Biochemist: The target is the acetolactate synthase 2 regulatory subunit from Gammaproteobacteria.

Target sequence: MQHTLNITTRNEASVVERLLQVTRYRGYQLAGLAMTPLTDRAGLQITLTVQSEKPITLLTSQLVKLYDVQQLELASADVAVLRA

Starting minibinder sequence: SPLRRAFPESVRRRAAERGQSIVEFTLTDEGDVEELLERAGRLVRDNPGVSFVVFSDGSVYILVLIFRDRAALRRNRDVVQALIDRFGVSRMN

Modelled complex:
């Protein structure tokens, strides 16, 4: 089952690496990722698509705790990789 | 997976409609993918005219760097060339 997360983050050097490390550690497989900088250099817009049989709340509860994550929203099941 | 062809074709079509330049990588080694994602992430973070998208079906990873225009690509040509030298390139417009 695939889930797509829309994530707004601080514009920090390690944010993508940290998101992916948590995702992998929790047993979710990466299916897609899109990353676009916000206009005023205030942060990054990241769309993360993952594959797992685990409830998505196990992942989202961990991701929202990351200091660099400003906003996280669960999106439709559409493949987010086509939105860049 | 049918998306292996459909995904990069869709990205190319949208880039052409938007006047964007792209650099496309196809990888199967997870270590290489992790390295490319880290370097691409830094490029996007540091450059407002750059974004990227990734597709994976569990076996193949396709990463496309997207540049707002050719000037954005030219400003980043040294970094892009280093990525091409390291990972190979499957397509570039």
């Amino acid at each position: 089952m695939q889930h797509t997360l829309n994530i707004t983050t601080r514009n920090e050097a390690s944010v993508v690496e940290r998101l992916l490390q948590v995702t992998r550690y929790r047993g979710y497989q990466l299916a897609g990722l899109a990353m676009t900088p916000l206009t005023d250099r205030a942060g990054l817009q990241i769309t993360l698509t993952v594959q797992s049989e685990k409830p998505i709340t196990l992942l989202t509860s961990q991701l929202v705790k990351l200091y660099d994550v400003q906003q996280l929203e669960l999106a439709s099941a559409d493949v987010a990789v086509l939105r860049a | 997976s049918p998306l292996r062809r459909a995904f990069p074709e869709s990205v190319r079509r949208r880039a052409a409609e938007r006047g964007q330049s792209i650099v496309e990588f196809t990888l199967t080694d997870e270590g290489d993918v992790e390295e490319l994602l880290e370097r691409a992430g830094r490029l996007v973070r540091d450059n407002p005219g750059v974004s990227f998208v990734v597709f994976s079906d569990g076996s193949v990873y396709i990463l496309v760097l997207i540049f707002r225009d050719r000037a954005a690509l030219r400003r980043n040509r040294d970094v892009v060339q280093a990525l091409i030298d390291r990972f190979g390139v499957s397509r570039m417009n």

Structural biologist: All the structures and binding outcomes here are computed predictions, and none is a laboratory measurement.

Biochemist: The first trial is F7V. What does that mutation do?

Structural biologist: Phe7, in the binder's first helix, rests against target Val81 and Leu82. With valine there, predicted binding is about the same. Val7 makes no lasting contact, so the ring's packing appears dispensable. The starting design remains the baseline.

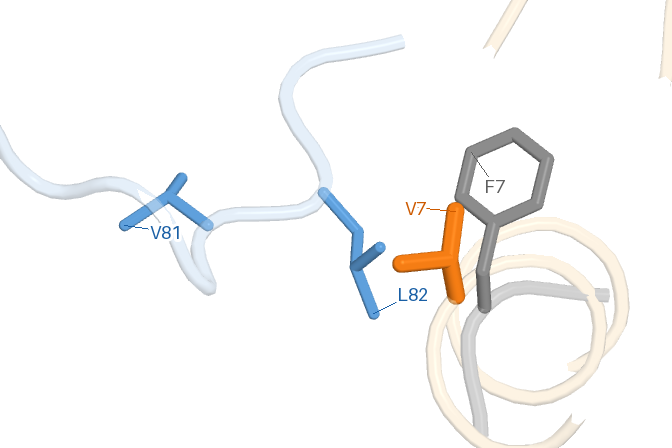
F7V near target Val81 and Leu82, with the old side chain in gray, the new one in orange and target residues in blue. Each close-up shows one of several predicted models, with close polar atoms joined by dashes; the text counts only contacts that most of the models share.

Biochemist: What about F55Y?

Structural biologist: Phe55, on the binder's second strand, only grazes target Ala31. The variant scores far below the baseline. It cannot be placed reliably on the target, so the cost of the added hydroxyl goes unexplained.

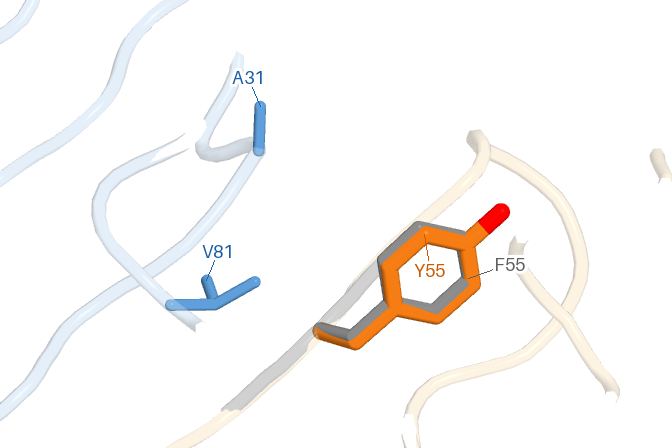
F55Y laid onto the baseline's pose, beside target Ala31 and Val81.

Biochemist: And R45V, in the binder's second helix?

Structural biologist: Arg45 lies against target Asn11, Glu12 and Ala13, and hydrogen-bonds to the Ala13 backbone. The mutation is predicted to strengthen binding greatly, and this variant becomes the baseline. Val45 gives up the hydrogen bond, but keeps those neighbors and adds target Leu44. A compact nonpolar group probably fits here better than a long, charged one.

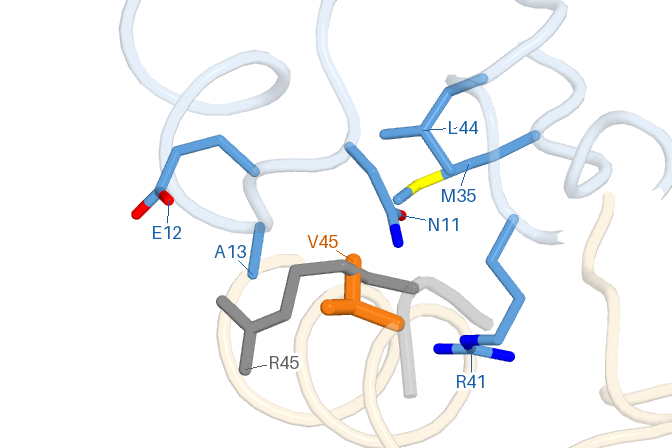
R45V with target Asn11, Glu12, Ala13 and Leu44.

Biochemist: How does G41M fare?

Structural biologist: Gly41, a turn earlier in that binder helix, just brushes target Ala13 and Met35. The modelled interaction gets much weaker. Met41 reaches target Val16, Glu17 and Met35, so more contact is no guarantee of a better fit. Its long, flexible chain may be awkward in this space.

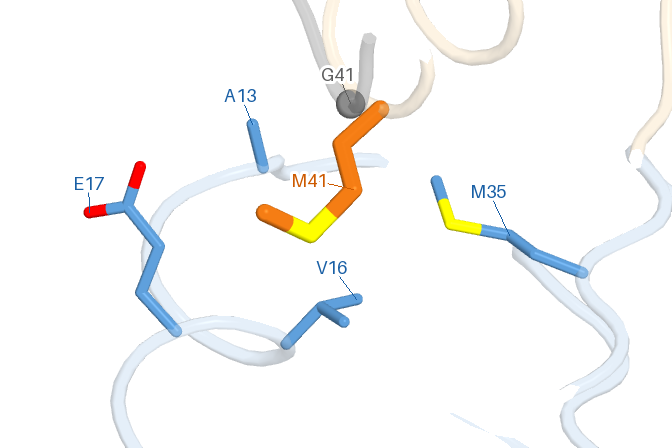
G41M among target Ala13, Val16, Glu17 and Met35.

Biochemist: What happens with V45I?

Structural biologist: Binder Val45 sits against target Asn11, Glu12, Ala13 and Leu44. Isoleucine comes out far behind in the prediction. It adds target Met35, while binder Phe7 and Ile66 lose their contacts near the target's C-terminus. Even one extra carbon may be enough to shift how the binder sits.

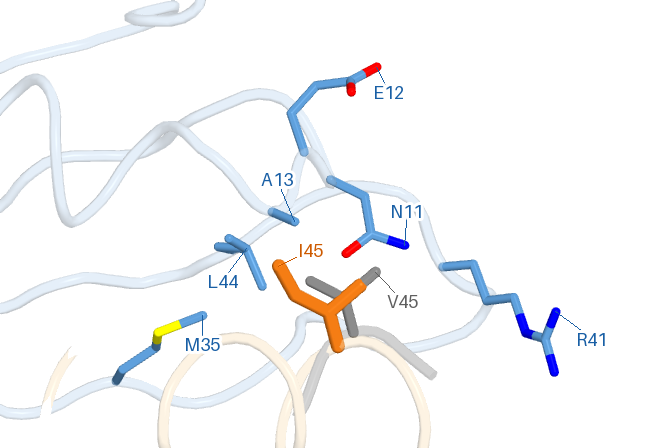
V45I with target Asn11, Glu12, Ala13, Met35 and Leu44.

Biochemist: Next, D46Y, F52Y and G58T come together.

Structural biologist: Phe52, on the binder's second strand, contacts target Leu33 and Met35 and pairs backbones with Met35. Binder Asp46, in the second helix, skims target Arg41, and Gly58, in a binder loop, skims target Gln29. The combination is predicted to weaken binding greatly, although the contacts hardly change. Tyr52 may put a hydroxyl in nonpolar surroundings, but its effect cannot be separated from the others.

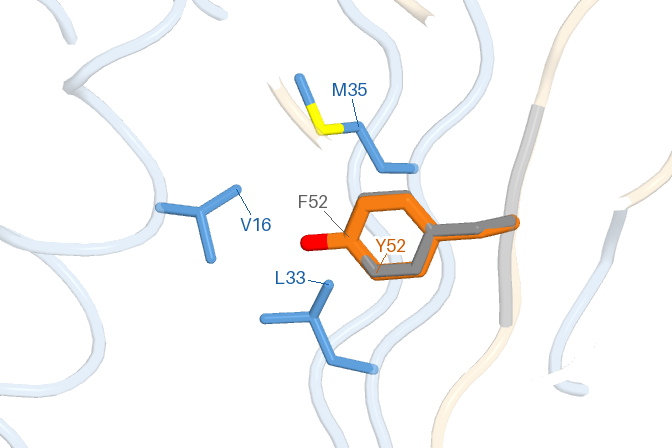
F52Y beside target Val16, Leu33 and Met35.

Biochemist: What of R18L, V54K and Y61T?

Structural biologist: Val54, on the binder's second strand, meets target Leu33 through both packing and backbone hydrogen bonding. Binder Arg18, in the first helix, and Tyr61, on the third strand, lightly touch target Ala84 and Leu30 respectively. This variant scores far below the baseline and has no dependable bound arrangement. A lysine charge beside target Leu33 is a plausible cause, though any of the mutations could contribute.

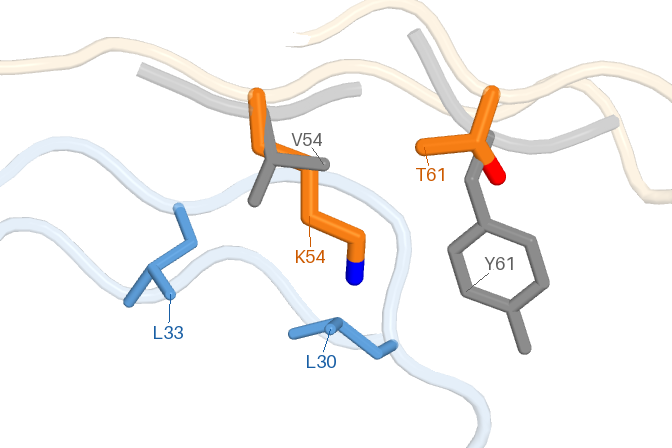
V54K and Y61T with target Leu30 and Leu33.

Biochemist: And G41I with V53E and S56V?

Structural biologist: Binder Gly41 has only its faint contact with target Ala13 and Met35. On the binder's second strand, Val53 touches target Ala34 and Ala84, and Ser56 pairs backbones with target Ala31. The trio comes out ahead in the prediction and joins R45V in the baseline.

Ile41 nestles against target Ala13, Val16 and Met35. Val56 keeps the backbone bond and adds packing with target Leu30 and Ala31, while Glu53 retains only target Ala34. Binder Leu37 gains target Leu20 and Leu33, Val45 gains a backbone hydrogen bond to target Asn11 but loses Leu44, and binder Ile66 leaves target Ala84. Better nonpolar packing is a likely reason, but no single mutation can take the credit.

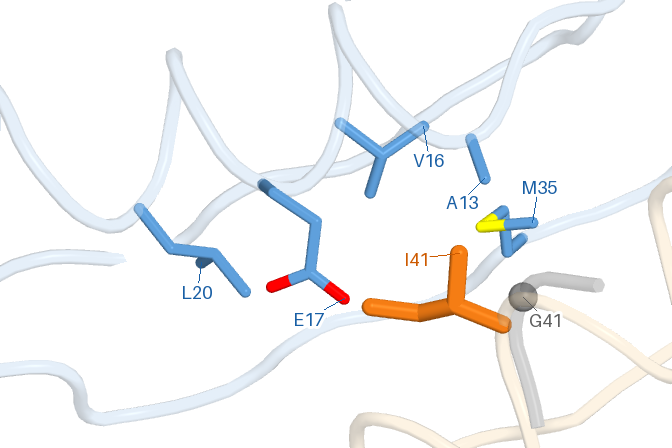
G41I among target Ala13, Val16, Glu17, Leu20 and Met35.

Biochemist: What does R91Y do?

Structural biologist: Arg91, on the binder's fourth strand, has no persistent contact with the target. The prediction is essentially level, so the baseline stays. Tyr91 makes none either, which probably explains the indifference.

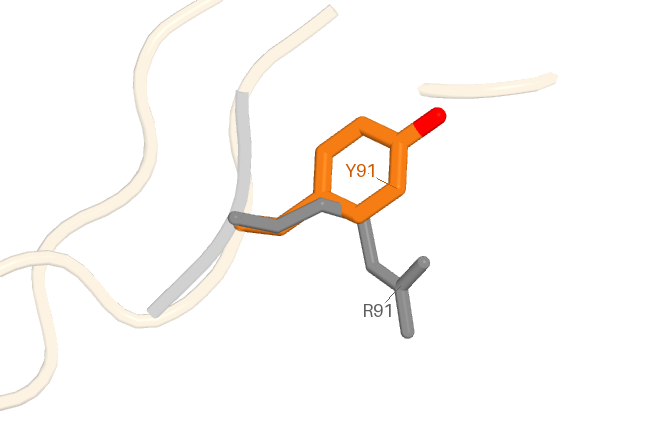
R91Y, with no target residue near enough to draw.

Biochemist: And E38Y?

Structural biologist: Glu38, in the binder's second helix, sits near another negative charge, target Glu17. The modelled interaction is about as strong as before, and the mutation is not kept. Tyr38 removes the like-charge pairing and leans on Glu17, which suggests that the repulsion costs little or that tyrosine brings an offsetting cost.

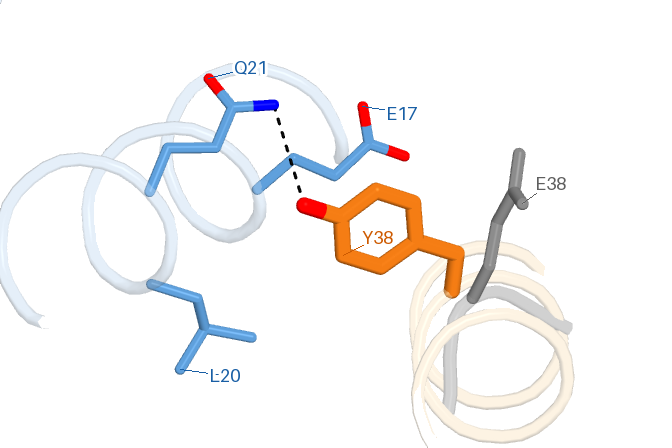
E38Y near target Glu17, Leu20 and Gln21.

Biochemist: How about A6E, E9Q and F55W?

Structural biologist: Ala6 and Glu9, in the binder's first helix, have no stable target contacts, and binder Phe55 grazes target Ala31. The variant scores about even with the baseline, which stands. Trp55 reaches target Ala31, Gly32 and Thr49, but binder Leu37 loses target Leu20 and Leu33, and Val56 loses target Leu30. Gains and losses may cancel. Since tryptophan is tolerated here, size alone is unlikely to explain the F55Y result.

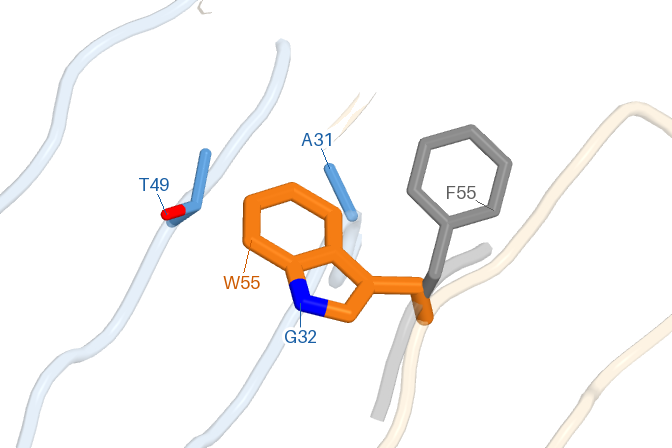
F55W beside target Ala31, Gly32 and Thr49.

Biochemist: What comes of R13W, V45K and S51I?

Structural biologist: Binder Val45 touches target Asn11, Glu12 and Ala13, with its backbone bond to Asn11. Ser51, on the binder's second strand, meets target Thr36, while Arg13, in its first helix, has no regular target partner. The modelled interaction gets far weaker, with no trustworthy placement. Lysine restores a long, positive side chain at position 45, so the loss fits the earlier preference for valine over arginine, though this trial does not isolate it.

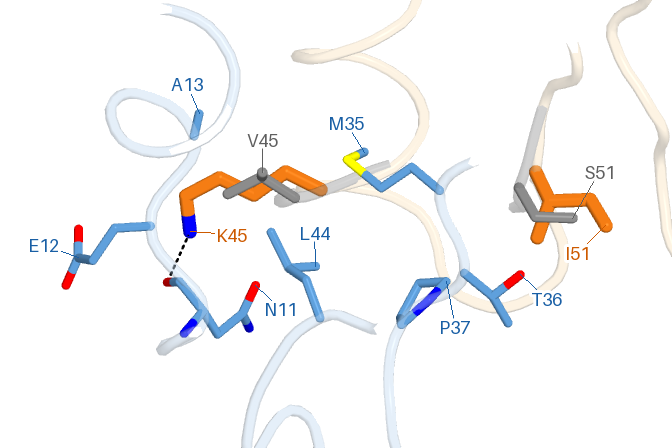
V45K and S51I with target Asn11, Glu12, Ala13, Met35 and Thr36.

Biochemist: L37Y, I41L and R42L all fall in the binder's second helix. How do they fare?

Structural biologist: Leu37 contacts target Leu20 and Leu33, Ile41 contacts target Ala13, Val16 and Met35, and Arg42 also touches Ala13. Together the mutations are predicted to weaken binding sharply. Tyr37 keeps its partners, but Leu41 trades target Ala13 for Glu17, Leu42 loses contact, and binder Phe52 leaves target Leu33. Leu41 now has the same neighbors that Met41 had, hinting that isoleucine's branch near the backbone suits this site, although the other mutations may matter too.

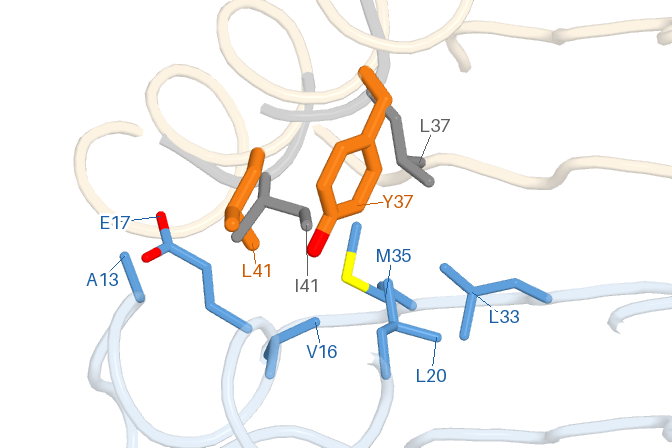
I41L and L37Y among target Ala13, Val16, Glu17, Leu20, Leu33 and Met35.

Biochemist: And E9H, V50K and F52Y?

Structural biologist: Binder Glu9 has no lasting target contact, Val50 on the second strand brushes target Pro37, and Phe52 lies against target Leu33 and Met35. This set comes out far behind in the prediction, and its position on the target is uncertain. Both variants carrying Tyr52 fare poorly, but each has other mutations, here including a new charge at position 50.

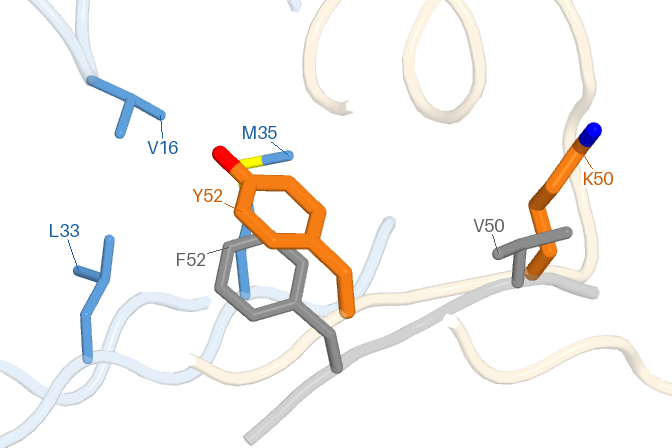
F52Y and V50K with target Val16, Leu33 and Met35.

Biochemist: What about V44F?

Structural biologist: Val44, in the binder's second helix, rests on target Met35 and Pro37. Phenylalanine scores far below the baseline. The ring adds target Thr36 and Leu44, but binder Leu37 loses target Leu33, Ile41 loses target Met35, and Val45 loses its bond to target Asn11. The extra bulk probably levers the helix out of position.

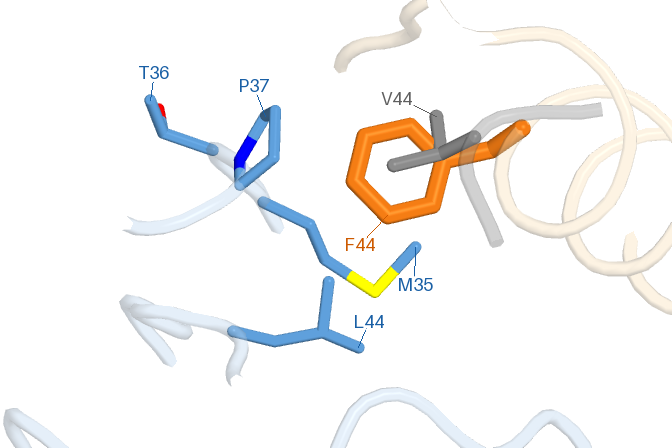
V44F beside target Met35, Thr36, Pro37 and Leu44.

Biochemist: How do S51V, F55W and V56I do, along the binder's second strand?

Structural biologist: Ser51 meets target Thr36, Phe55 skims target Ala31, and Val56 lies against target Leu30 and Ala31. The modelled interaction gets much weaker. Val51 only grazes target Met35 and Pro37, Trp55 gains nothing this time, and Ile56 keeps the valine's contacts. Binder Leu37 loses its packing, but that also happens in the earlier, level trial with F55W, so the contacts offer no clear explanation.

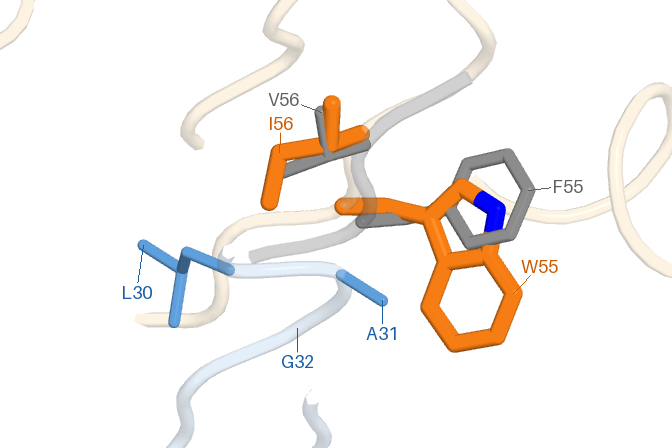
V56I and F55W with target Leu30, Ala31 and Gly32.

Biochemist: And F7I, R13I and V54T?

Structural biologist: In this baseline, binder Phe7 and Arg13 lack stable target contacts, while Val54 packs and pairs backbones with target Leu33. The variant comes out far behind in the prediction. Neither isoleucine engages the target. Thr54 keeps the pairing and adds a hydrogen bond to the Leu33 backbone, but loses the packing. Binder Leu37 and Val56 also lose target Leu20 and Leu30 respectively. As with V54K, a polar group may be unwelcome here, though neither mutation appears alone.

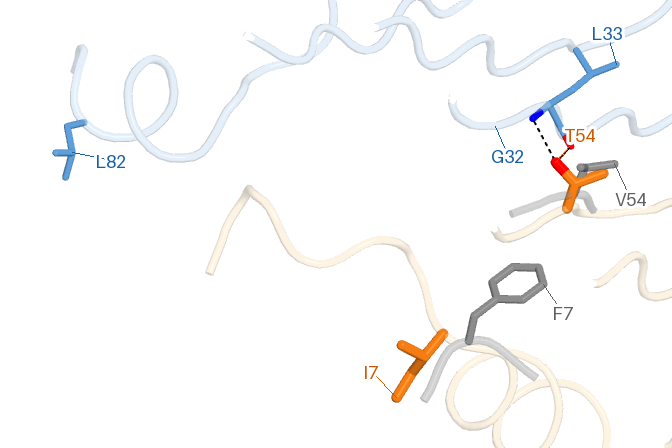
V54T and F7I with target Gly32, Leu33 and Leu82.

Biochemist: Which design is best overall?

Structural biologist: The one carrying G41I, R45V, V53E and S56V. It scores far above the starting design, and its interface is predicted with confidence.

Final sequence: SPLRRAFPESVRRRAAERGQSIVEFTLTDEGDVEELLERAIRLVVDNPGVSFEVFVDGSVYILVLIFRDRAALRRNRDVVQALIDRFGVSRMN

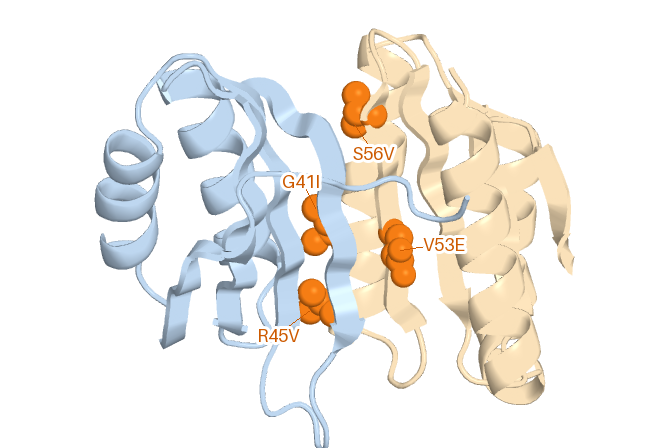
The whole final complex, with the target in pale blue, the binder in pale orange and side chains that differ from the start as orange spheres.

Biochemist: So what does this target want from a binder?

Structural biologist: The predictions favor a paired strand beside a closely fitted helix. On the strand, binder Phe52, Val54 and Val56 form backbone hydrogen bonds with target Met35, Leu33 and Ala31, and lay nonpolar side chains against the same stretch.

On the helix, the clearest preference is for valine at binder position 45, facing target Asn11 to Ala13, over either arginine or isoleucine. Position 44 likewise favors a compact valine over phenylalanine against target Met35 and Pro37. Binder Ile41 covers target Ala13, Val16 and Met35, and Leu37 covers target Leu20 and Leu33, although support for those choices comes from combined mutations.

The predictions argue against extra bulk at binder positions 44 and 45, methionine at 41 and tyrosine at 55. Less certainly, they disfavor leucine at 41, tyrosine at 52 and polar or charged side chains at 54. Added contacts are a poor guide by themselves, especially when they displace packing elsewhere.